# Reading a minibinder's interface with a DUF6036 protein

A tyrosine at the end of a helix marks this site on the target, a DUF6036 domain-containing protein. Its partner is an 87-residue minibinder. All structures and binding outcomes here are computed predictions, not assay results.

Target sequence: MIYRLDKNQLLDILEEWNRFLKRKVHLIACGGTAMTLLGVKPSTKDVDFMTPNIQEYEYLTKQLRVLGYEAMTGSGWKRSGEIFQFDIFRGNSIHTTGLLASPLEKGRHTVFKEYSSLYIGILNEYDLISSKLMRGTRVDFEDCLSLAEARIAHINIDRLVEHFYEMVSYDIAEDRLKPHIQHFIELLREKGLYD

Starting binder: SEEELIREFAEFLVGNPAEGIEFLLALLEELLRRGIGDPAEVEKIVRIAKRIRNRVEQQGPNVNEEEVAKELVEIYKAILREIELSQ

A model of the two together, with the target as the first chain:
């Protein structure tokens, strides 16, 4: 059985971390985690956070080891007795997808919740949608549509197109990826979200 | 042969992704200096390689060397194609 975490379960984990931490750490939710915190999806099987500040990453992961977490390959972390694992991304990339700028820059995230030590942001819609469209699975397109439906007033679609084209211009597979945004535009039109 | 060059580069990348990136950047600089290939395309490939270098540096222990190696092989293929088209 594959377990998924809902918003409350995610917050319980973050509250445990916050109570343990003694220094400020900025975490920016991405992927399905961002969608779940926004209420667009009921749950996520992947817990994904960016830690763009390198010194904060080093501090956080040191403290997570004290809490009993162990590093897996790549960006993954897991603790005995927990069925899920999570990714903490060091720097400005989600796996091989590099963002155009730090998600900590003004306008690149929205504040979700500030605890005494943890600052929890959510990746802005342009980076969130673009990173999912670069992977471009059926579920990614469905997630992006759900997000657009829920938050269309916060998304300038023409700006999203420009943003996506700029991101893929830094990818050697640009020509293969460009059609992903056009497919998404067609889906938006079918839903009446774009002219 | 092109296939042999690619295989040798891929073998070199095992345990050496940072050096592979620097090799590609040096090759691209030489193409620009000698006017080989379409300068707009070569400059684009330079931009891509530099972003990979920056990402790898930021990721530190997060780096997935296998995925980086795949990216670098595709860049090398693109460079070899630019050289071929210039002949």
């Amino acid at each position: 059985m594959i377990y998924r975490l809902d918003k409350n379960q995610l917050l319980d984990i973050l509250e445990e971390w916050n109570r343990f931490l003694k220094r400020k750490v900025h975490l920016i939710a991405c992927g399905g985690t961002a969608m779940t915190l926004l209420g667009v999806k009921p749950s996520t099987k992947d817990v994904d956070f960016m830690t763009p500040n390198i010194q904060e990453y080093e501090y956080l992961t040191k403290q997570l080891r004290v809490l009993g977490y162990e590093a897996m390959t790549g960006s993954g972390w897991k603790r005995s007795g927990e069925i899920f694992q999570f990714d903490i991304f060091r720097g400005n990339s989600i796996h091989t997808t590099g963002l155009l700028a730090s998600p900590l820059e003004k306008g690149r995230h929205t504040v979700f919740k500030e605890y005494s030590s943890l600052y929890i942001g959510i990746l802005n819609e342009y980076d969130l949608i673009s990173s999912k469209l670069m992977r471009g699975t059926r579920v990614d397109f469905e997630d992006c549509l759900s997000l657009a439906e829920a938050r269309i007033a916060h998304i300038n679609i023409d700006r999203l197109v420009e943003h996506f084209y700029e991101m893929v211009s830094y990818d050697i597979a640009e020509d293969r990826l460009k059609p992903h945004i056009q497919h998404f535009i067609e889906l938006l039109r079918e839903k009446g979200l774009y002219d | 042969s092109e296939e042999e060059l690619i295989r040798e580069f891929a073998e070199f990348l095992v345990g050496n992704p940072a050096e592979g990136i620097e090799f590609l950047l040096a090759l691209l600089e030489e193409l620009l200096r000698r006017g080989i290939g379409d300068p707009a395309e070569v400059e684009k490939i330079v931009r891509i390689a530099k972003r990979i270098r920056n990402r790898v540096e930021q990721q530190g222990p997060n780096v997935n060397e296998e995925e980086v190696a795949k990216e670098l092989v595709e860049i090398y293929k693109a460079i070899l194609r630019e050289i071929e088209l210039s002949q």

Binder helix 3 lies against the target's Tyr170 and Ile172 and reaches the loop around Thr96. Helix 4 and the connecting loop add further contacts. Each design mutates the best binder so far, the incumbent, and is compared with it.

## I48H

Problem: Would I48H make the binder better?

Solution: Probably not; it is predicted to be far worse. In binder helix 3, Ile48 rests against the target's Tyr170 and Ile172. The histidine variant cannot be placed reliably, perhaps because a polar ring suits this hydrophobic patch poorly.

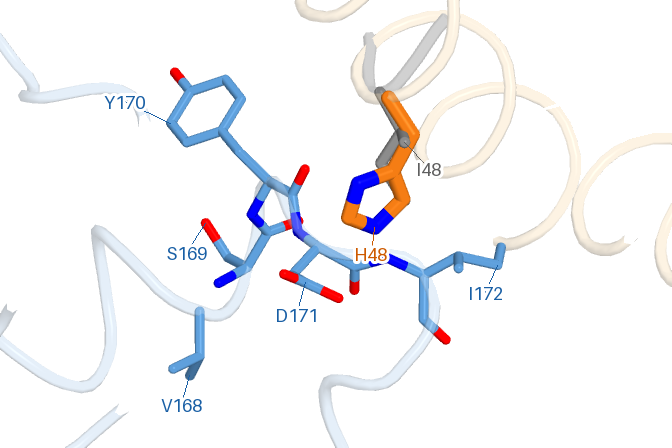
I48H laid onto the earlier pose, with the old side chain gray, the new one orange and target residues, including Tyr170 and Ile172, blue. These views use one predicted model apiece and draw its polar contacts as dashes; some don't hold up in repeat predictions, and the text doesn't count them.

## R55M

Problem: How would R55M change engagement with the target?

Solution: It greatly weakens predicted engagement. Arg55, further along binder helix 3, lies against the target's Ser93 and Thr96. Methionine is also long but lacks the charged tip, and there is no trustworthy pose to explain the loss.

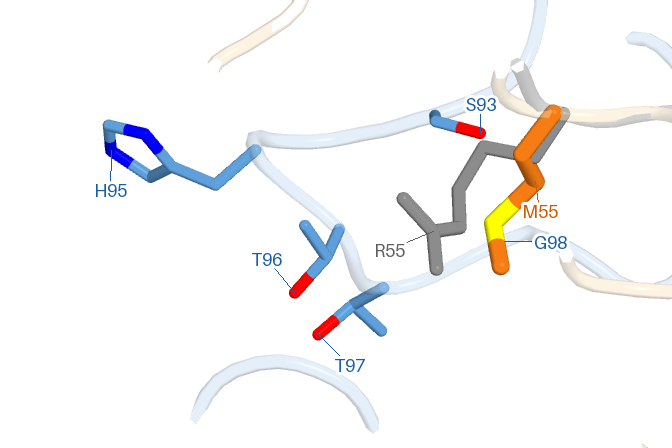
R55M with target residues Ser93, His95 and Thr96.

## N62P

Problem: Does N62P leave binding intact?

Solution: No, it severely impairs predicted binding. In the binder's loop, Asn62 hydrogen-bonds to target Tyr57 and touches target Ser75. The variant finds no convincing placement, possibly because proline restricts the loop's backbone.

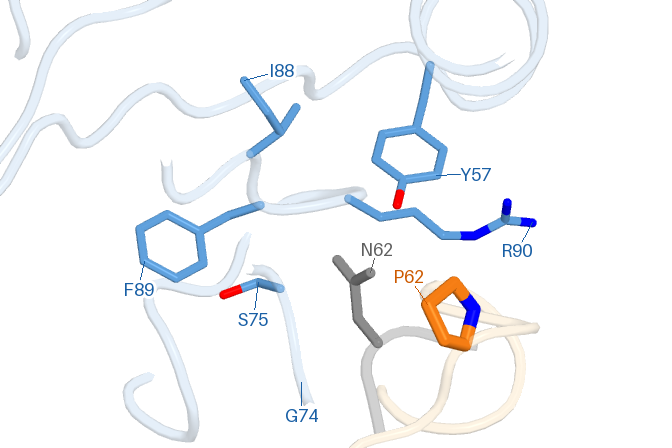
N62P with target residues Tyr57, Ser75 and Arg90.

## R55S

Problem: Is R55S worth making?

Solution: Probably not; binding is predicted to fall steeply. Serine may offer too little surface to replace arginine against the target's Ser93 and Thr96, though the modelled complex is too uncertain to confirm this.

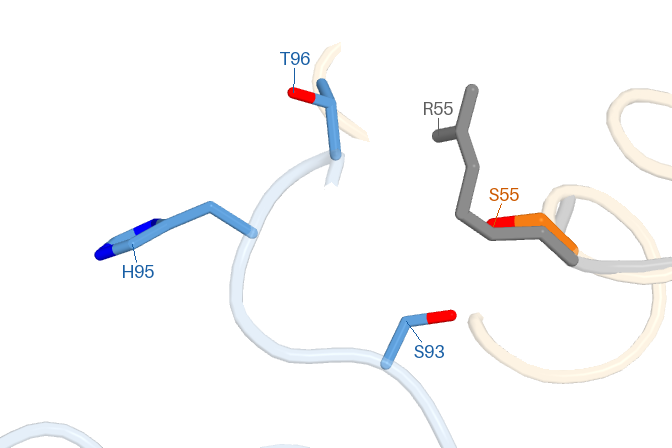
R55S laid onto the earlier pose, with target Ser93, His95 and Thr96.

## R55V

Problem: Is the R55V variant a stronger or weaker binder than the incumbent?

Solution: Neither; it is predicted to bind about equally, so the incumbent stays. Valine touches target Ser93 but not Thr96. Binder Arg51 moves its hydrogen bonding from the backbone of target Leu99 to those of Thr96 and Tyr170, and binder Asn62 leaves target Ser75. The rearrangement may compensate, but why valine is tolerated when methionine and serine are not remains unclear.

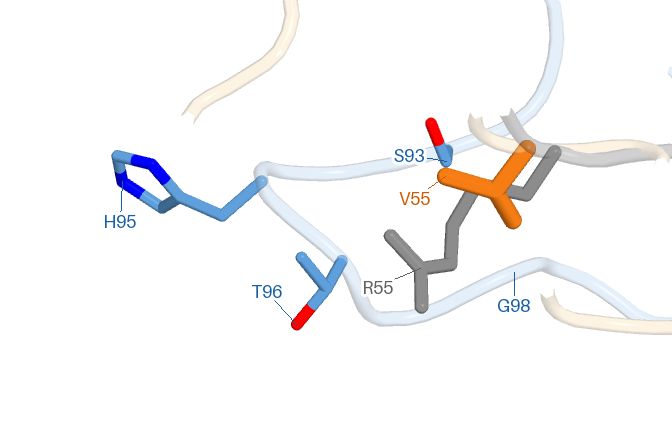
R55V with target residues Ser93, Thr96 and Gly98.

## I75V

Problem: How does I75V alter recognition of the target?

Solution: Predicted recognition improves, making this design the incumbent. Valine, one carbon smaller, preserves the contact from binder helix 4 to target Ile172. Binder Glu71 also comes near the like-charged target Asp171, normally a drawback, so the contacts do not explain the gain.

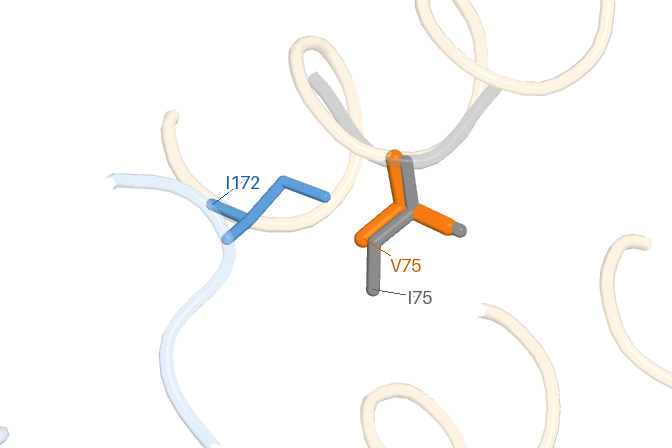
I75V with target residue Ile172.

## N62A

Problem: Would N62A make the binder better?

Solution: Probably not; predicted binding looks unchanged, and asparagine stays. Alanine gives up hydrogen bonds to the target's Tyr57 and Arg90 backbone, but forms a backbone-to-backbone bond with target Ser75. The asparagine side chain appears dispensable.

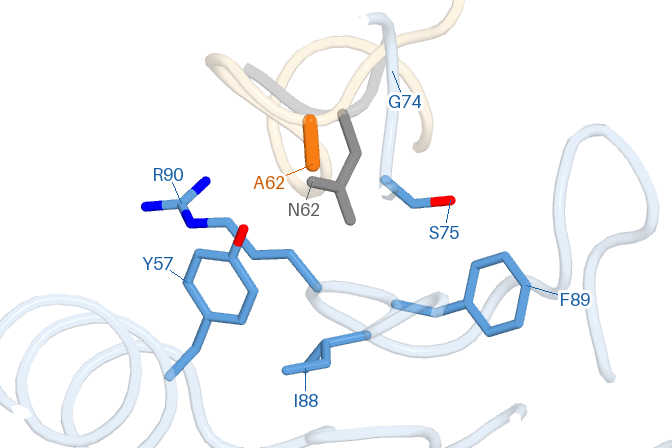
N62A with target residues Tyr57, Ser75 and Arg90.

## K44H

Problem: How would K44H change engagement with the target?

Solution: It sharply weakens modelled engagement. Lys44 in binder helix 3 forms a salt bridge with target Glu174. Histidine hydrogen-bonds to that glutamate and touches target Ser169, but it is shorter and mostly neutral, which suggests that the charge pairing matters.

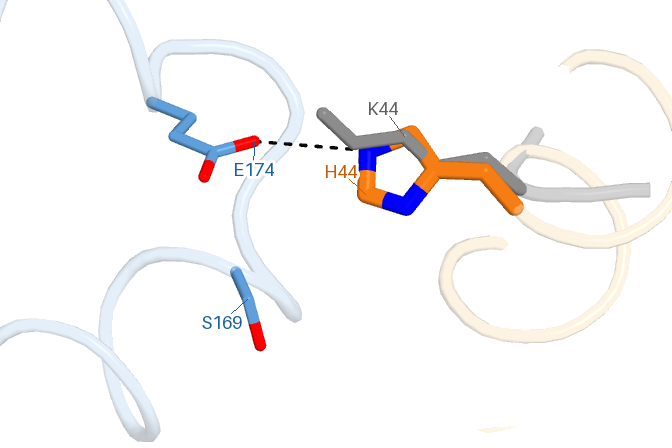
K44H with target residues Ser169 and Glu174.

## I48H on the I75V background

Problem: With I75V in place, does I48H leave binding intact?

Solution: No, predicted binding again suffers badly, and no dependable pose emerges. The target's Tyr170 and Ile172 still seem to prefer the nonpolar isoleucine.

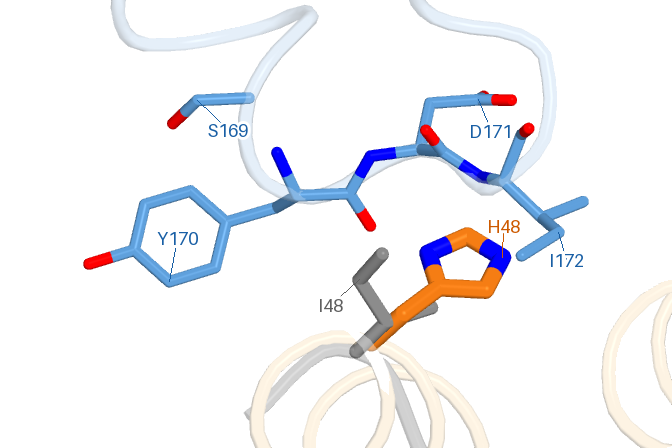
I48H laid onto the earlier pose, with target Tyr170, Asp171 and Ile172.

## R55S on the I75V background

Problem: Is R55S worthwhile alongside I75V?

Solution: Probably not; a large drop in binding is predicted. With serine replacing the arginine that meets target Ser93 and Thr96, the binder's placement is again uncertain. The helix 4 mutation offers no rescue.

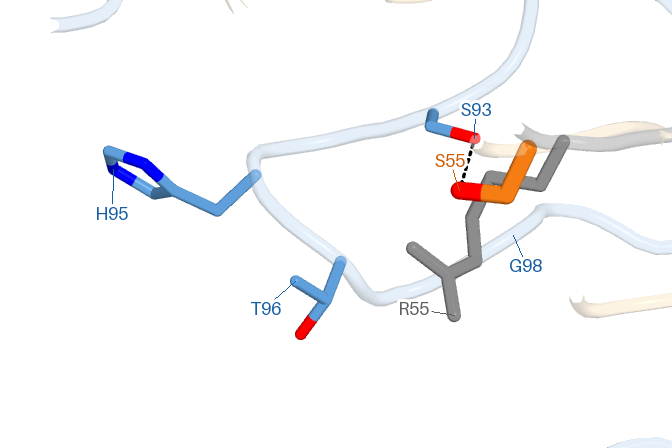
R55S with target residues Ser93, Thr96 and Gly98.

## I45L

Problem: Is the I45L variant stronger or weaker than the incumbent?

Solution: It is predicted to be stronger, and I45L joins I75V in the incumbent. Ile45 in binder helix 3 has no consistent target contact, whereas leucine just grazes target Ile172. Binder Asn62 loses its bond to the target's Arg90 backbone. Moving the side chain's branch point may improve local packing, but so faint a contact is only a partial explanation.

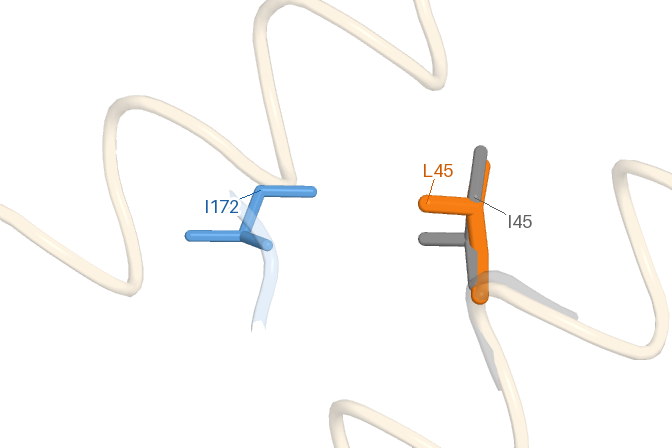
I45L with target residue Ile172.

## R51F

Problem: How does R51F alter recognition of the target?

Solution: Computed recognition improves, and the mutation is carried forward. Arg51 in binder helix 3 touches target Tyr170 and hydrogen-bonds to the Leu99 backbone. Phenylalanine loses that bond but lies against the target's Gly98, Leu100 and Tyr170, a largely nonpolar surface that plausibly suits an aromatic ring. Binder Gln59 also gains a hydrogen bond to target Ser93, and binder Glu67 meets target Thr96.

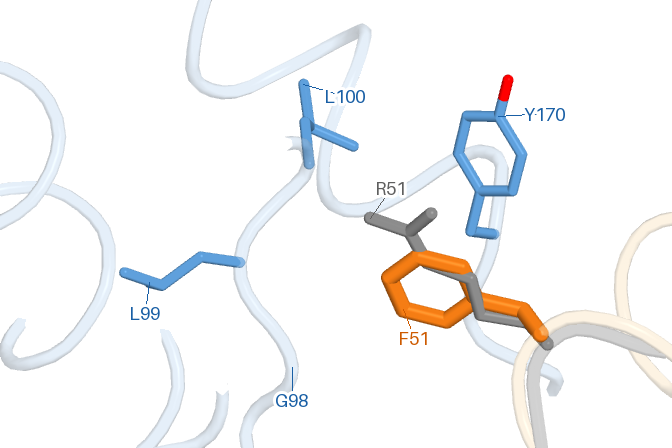
R51F with target residues Gly98, Leu99, Leu100 and Tyr170.

## R47F

Problem: Would R47F make the binder better?

Solution: Probably not; predicted binding is worse. Arg47 in binder helix 3 touches target Tyr170 and hydrogen-bonds to the backbone of target Ser169. Phenylalanine keeps only the tyrosine contact, and binder Phe51 slips off target Leu100. Either loss could contribute.

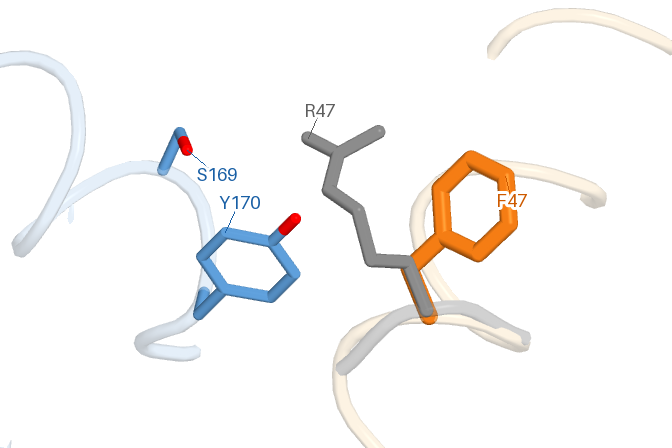
R47F with target residues Ser169 and Tyr170.

## N62V

Problem: How would N62V change engagement with the target?

Solution: Predicted engagement is about the same, so the incumbent stands. The binder's loop trades a hydrogen bond to target Tyr57 and contact with Gly74 for packing against target Arg90. Binder Phe51 also leaves target Leu100, and binder Gln59 loses its bond to target Ser93, at no apparent net cost.

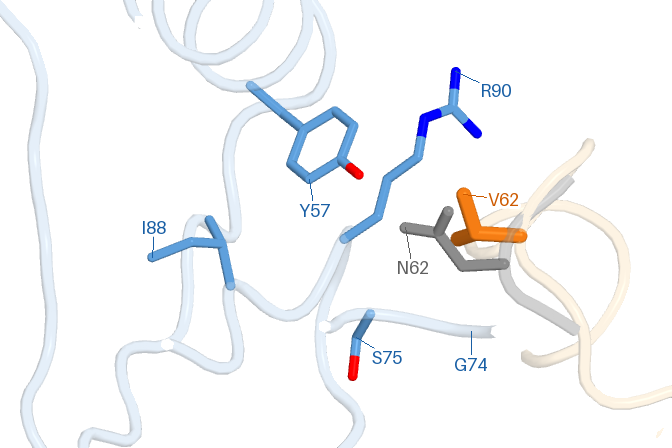
N62V with target residues Tyr57, Gly74 and Arg90.

## E71T

Problem: Does E71T leave binding intact?

Solution: Yes, predicted binding is essentially untouched, and the mutation is not kept. Threonine in binder helix 4 removes the negative charge near target Asp171 and brushes target Ile172. Binder Phe51 gains contact with target Leu99, while binder Arg55 loses a bond to the target's Thr96 backbone. Either the repulsion is mild or these changes cancel.

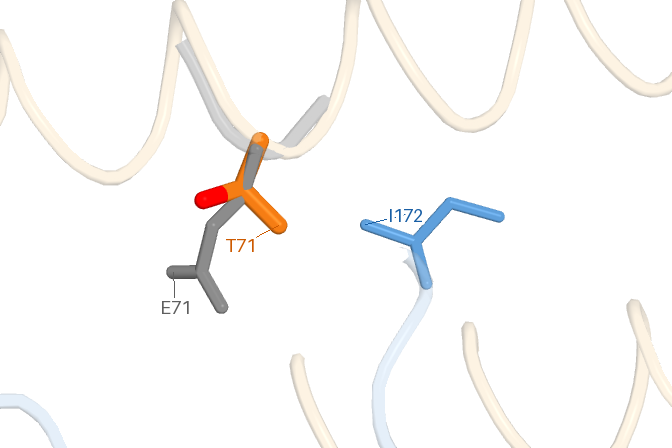
E71T with target residue Ile172.

## E74F

Problem: Is E74F worth making?

Solution: Probably not; binding is expected to fall. Both side chains reach target Ile172 from binder helix 4. With phenylalanine, binder Glu71 also meets Ile172, but binder Ile48 loses target Asp171 and Ile172, and binder Phe51 loses target Leu100. The bulky ring may push helix 3 out of position.

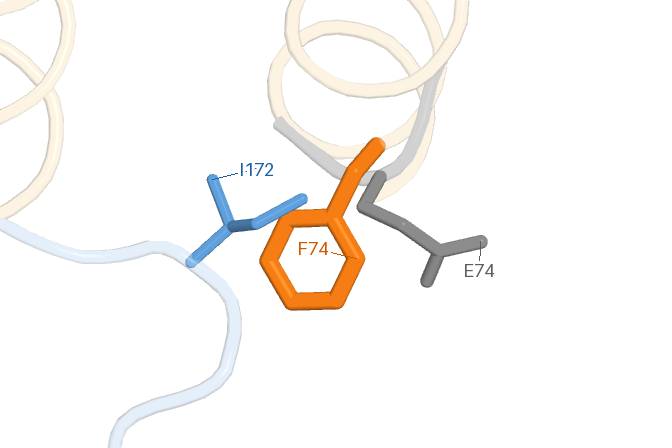
E74F with target residue Ile172.

## N62Q

Problem: Is the N62Q variant stronger or weaker than the incumbent?

Solution: Neither; its computed binding is about equal, and the incumbent remains. The longer glutamine keeps the bond to target Tyr57 and contact with Gly74. It also touches the target's Ser75 and Arg90 and hydrogen-bonds to the Ile88 and Arg90 backbones. Extra contacts need not make a better design.

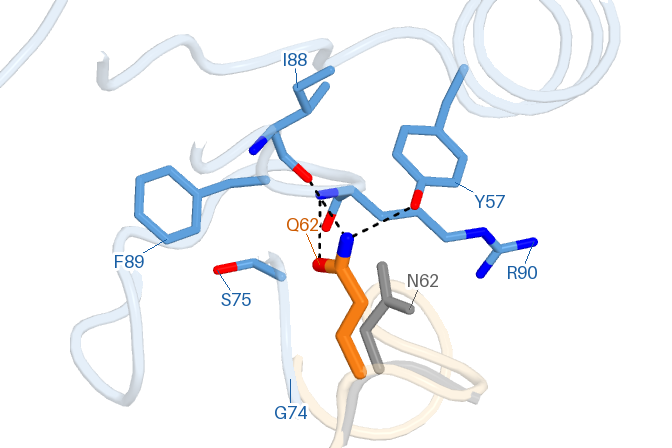
N62Q with target residues Tyr57, Gly74, Ser75, Ile88 and Arg90.

## I45L+R51F+I75V

The best design overall carries I45L+R51F+I75V. It is predicted to bind far better than the start, with a confidently modelled interface.

Final binder: SEEELIREFAEFLVGNPAEGIEFLLALLEELLRRGIGDPAEVEKLVRIAKFIRNRVEQQGPNVNEEEVAKELVEVYKAILREIELSQ

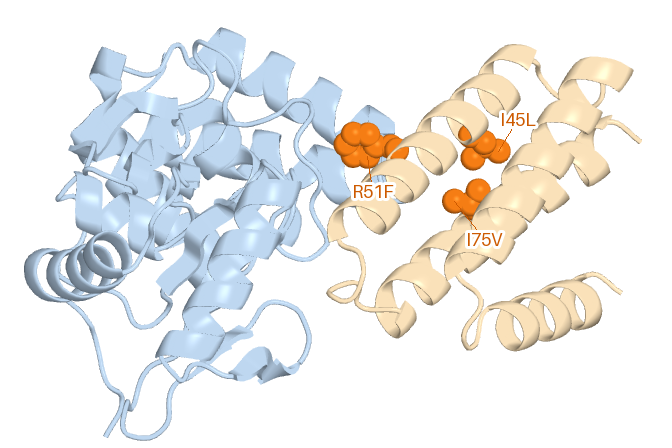
The final complex, with the target pale blue, the binder pale orange and the I45L+R51F+I75V side chains as orange spheres.

## What this target wants from a binder

The predictions favor nonpolar packing around the target's Tyr170 and Ile172, supplied by isoleucine at binder position 48, phenylalanine at 51 and valine at 75, with leucine nearby at 45. Beside this patch they favor the binder's long, positive side chains: Lys44 to pair with target Glu174, and Arg47 to reach the backbone of target Ser169. Binder position 55, facing target Ser93, accepts arginine or valine.

They disfavor histidine at binder positions 44 and 48, phenylalanine at 47 and 74, methionine or serine at 55, and proline at 62. Alanine, valine or glutamine at 62 and threonine at 71 are tolerated but bring no predicted gain.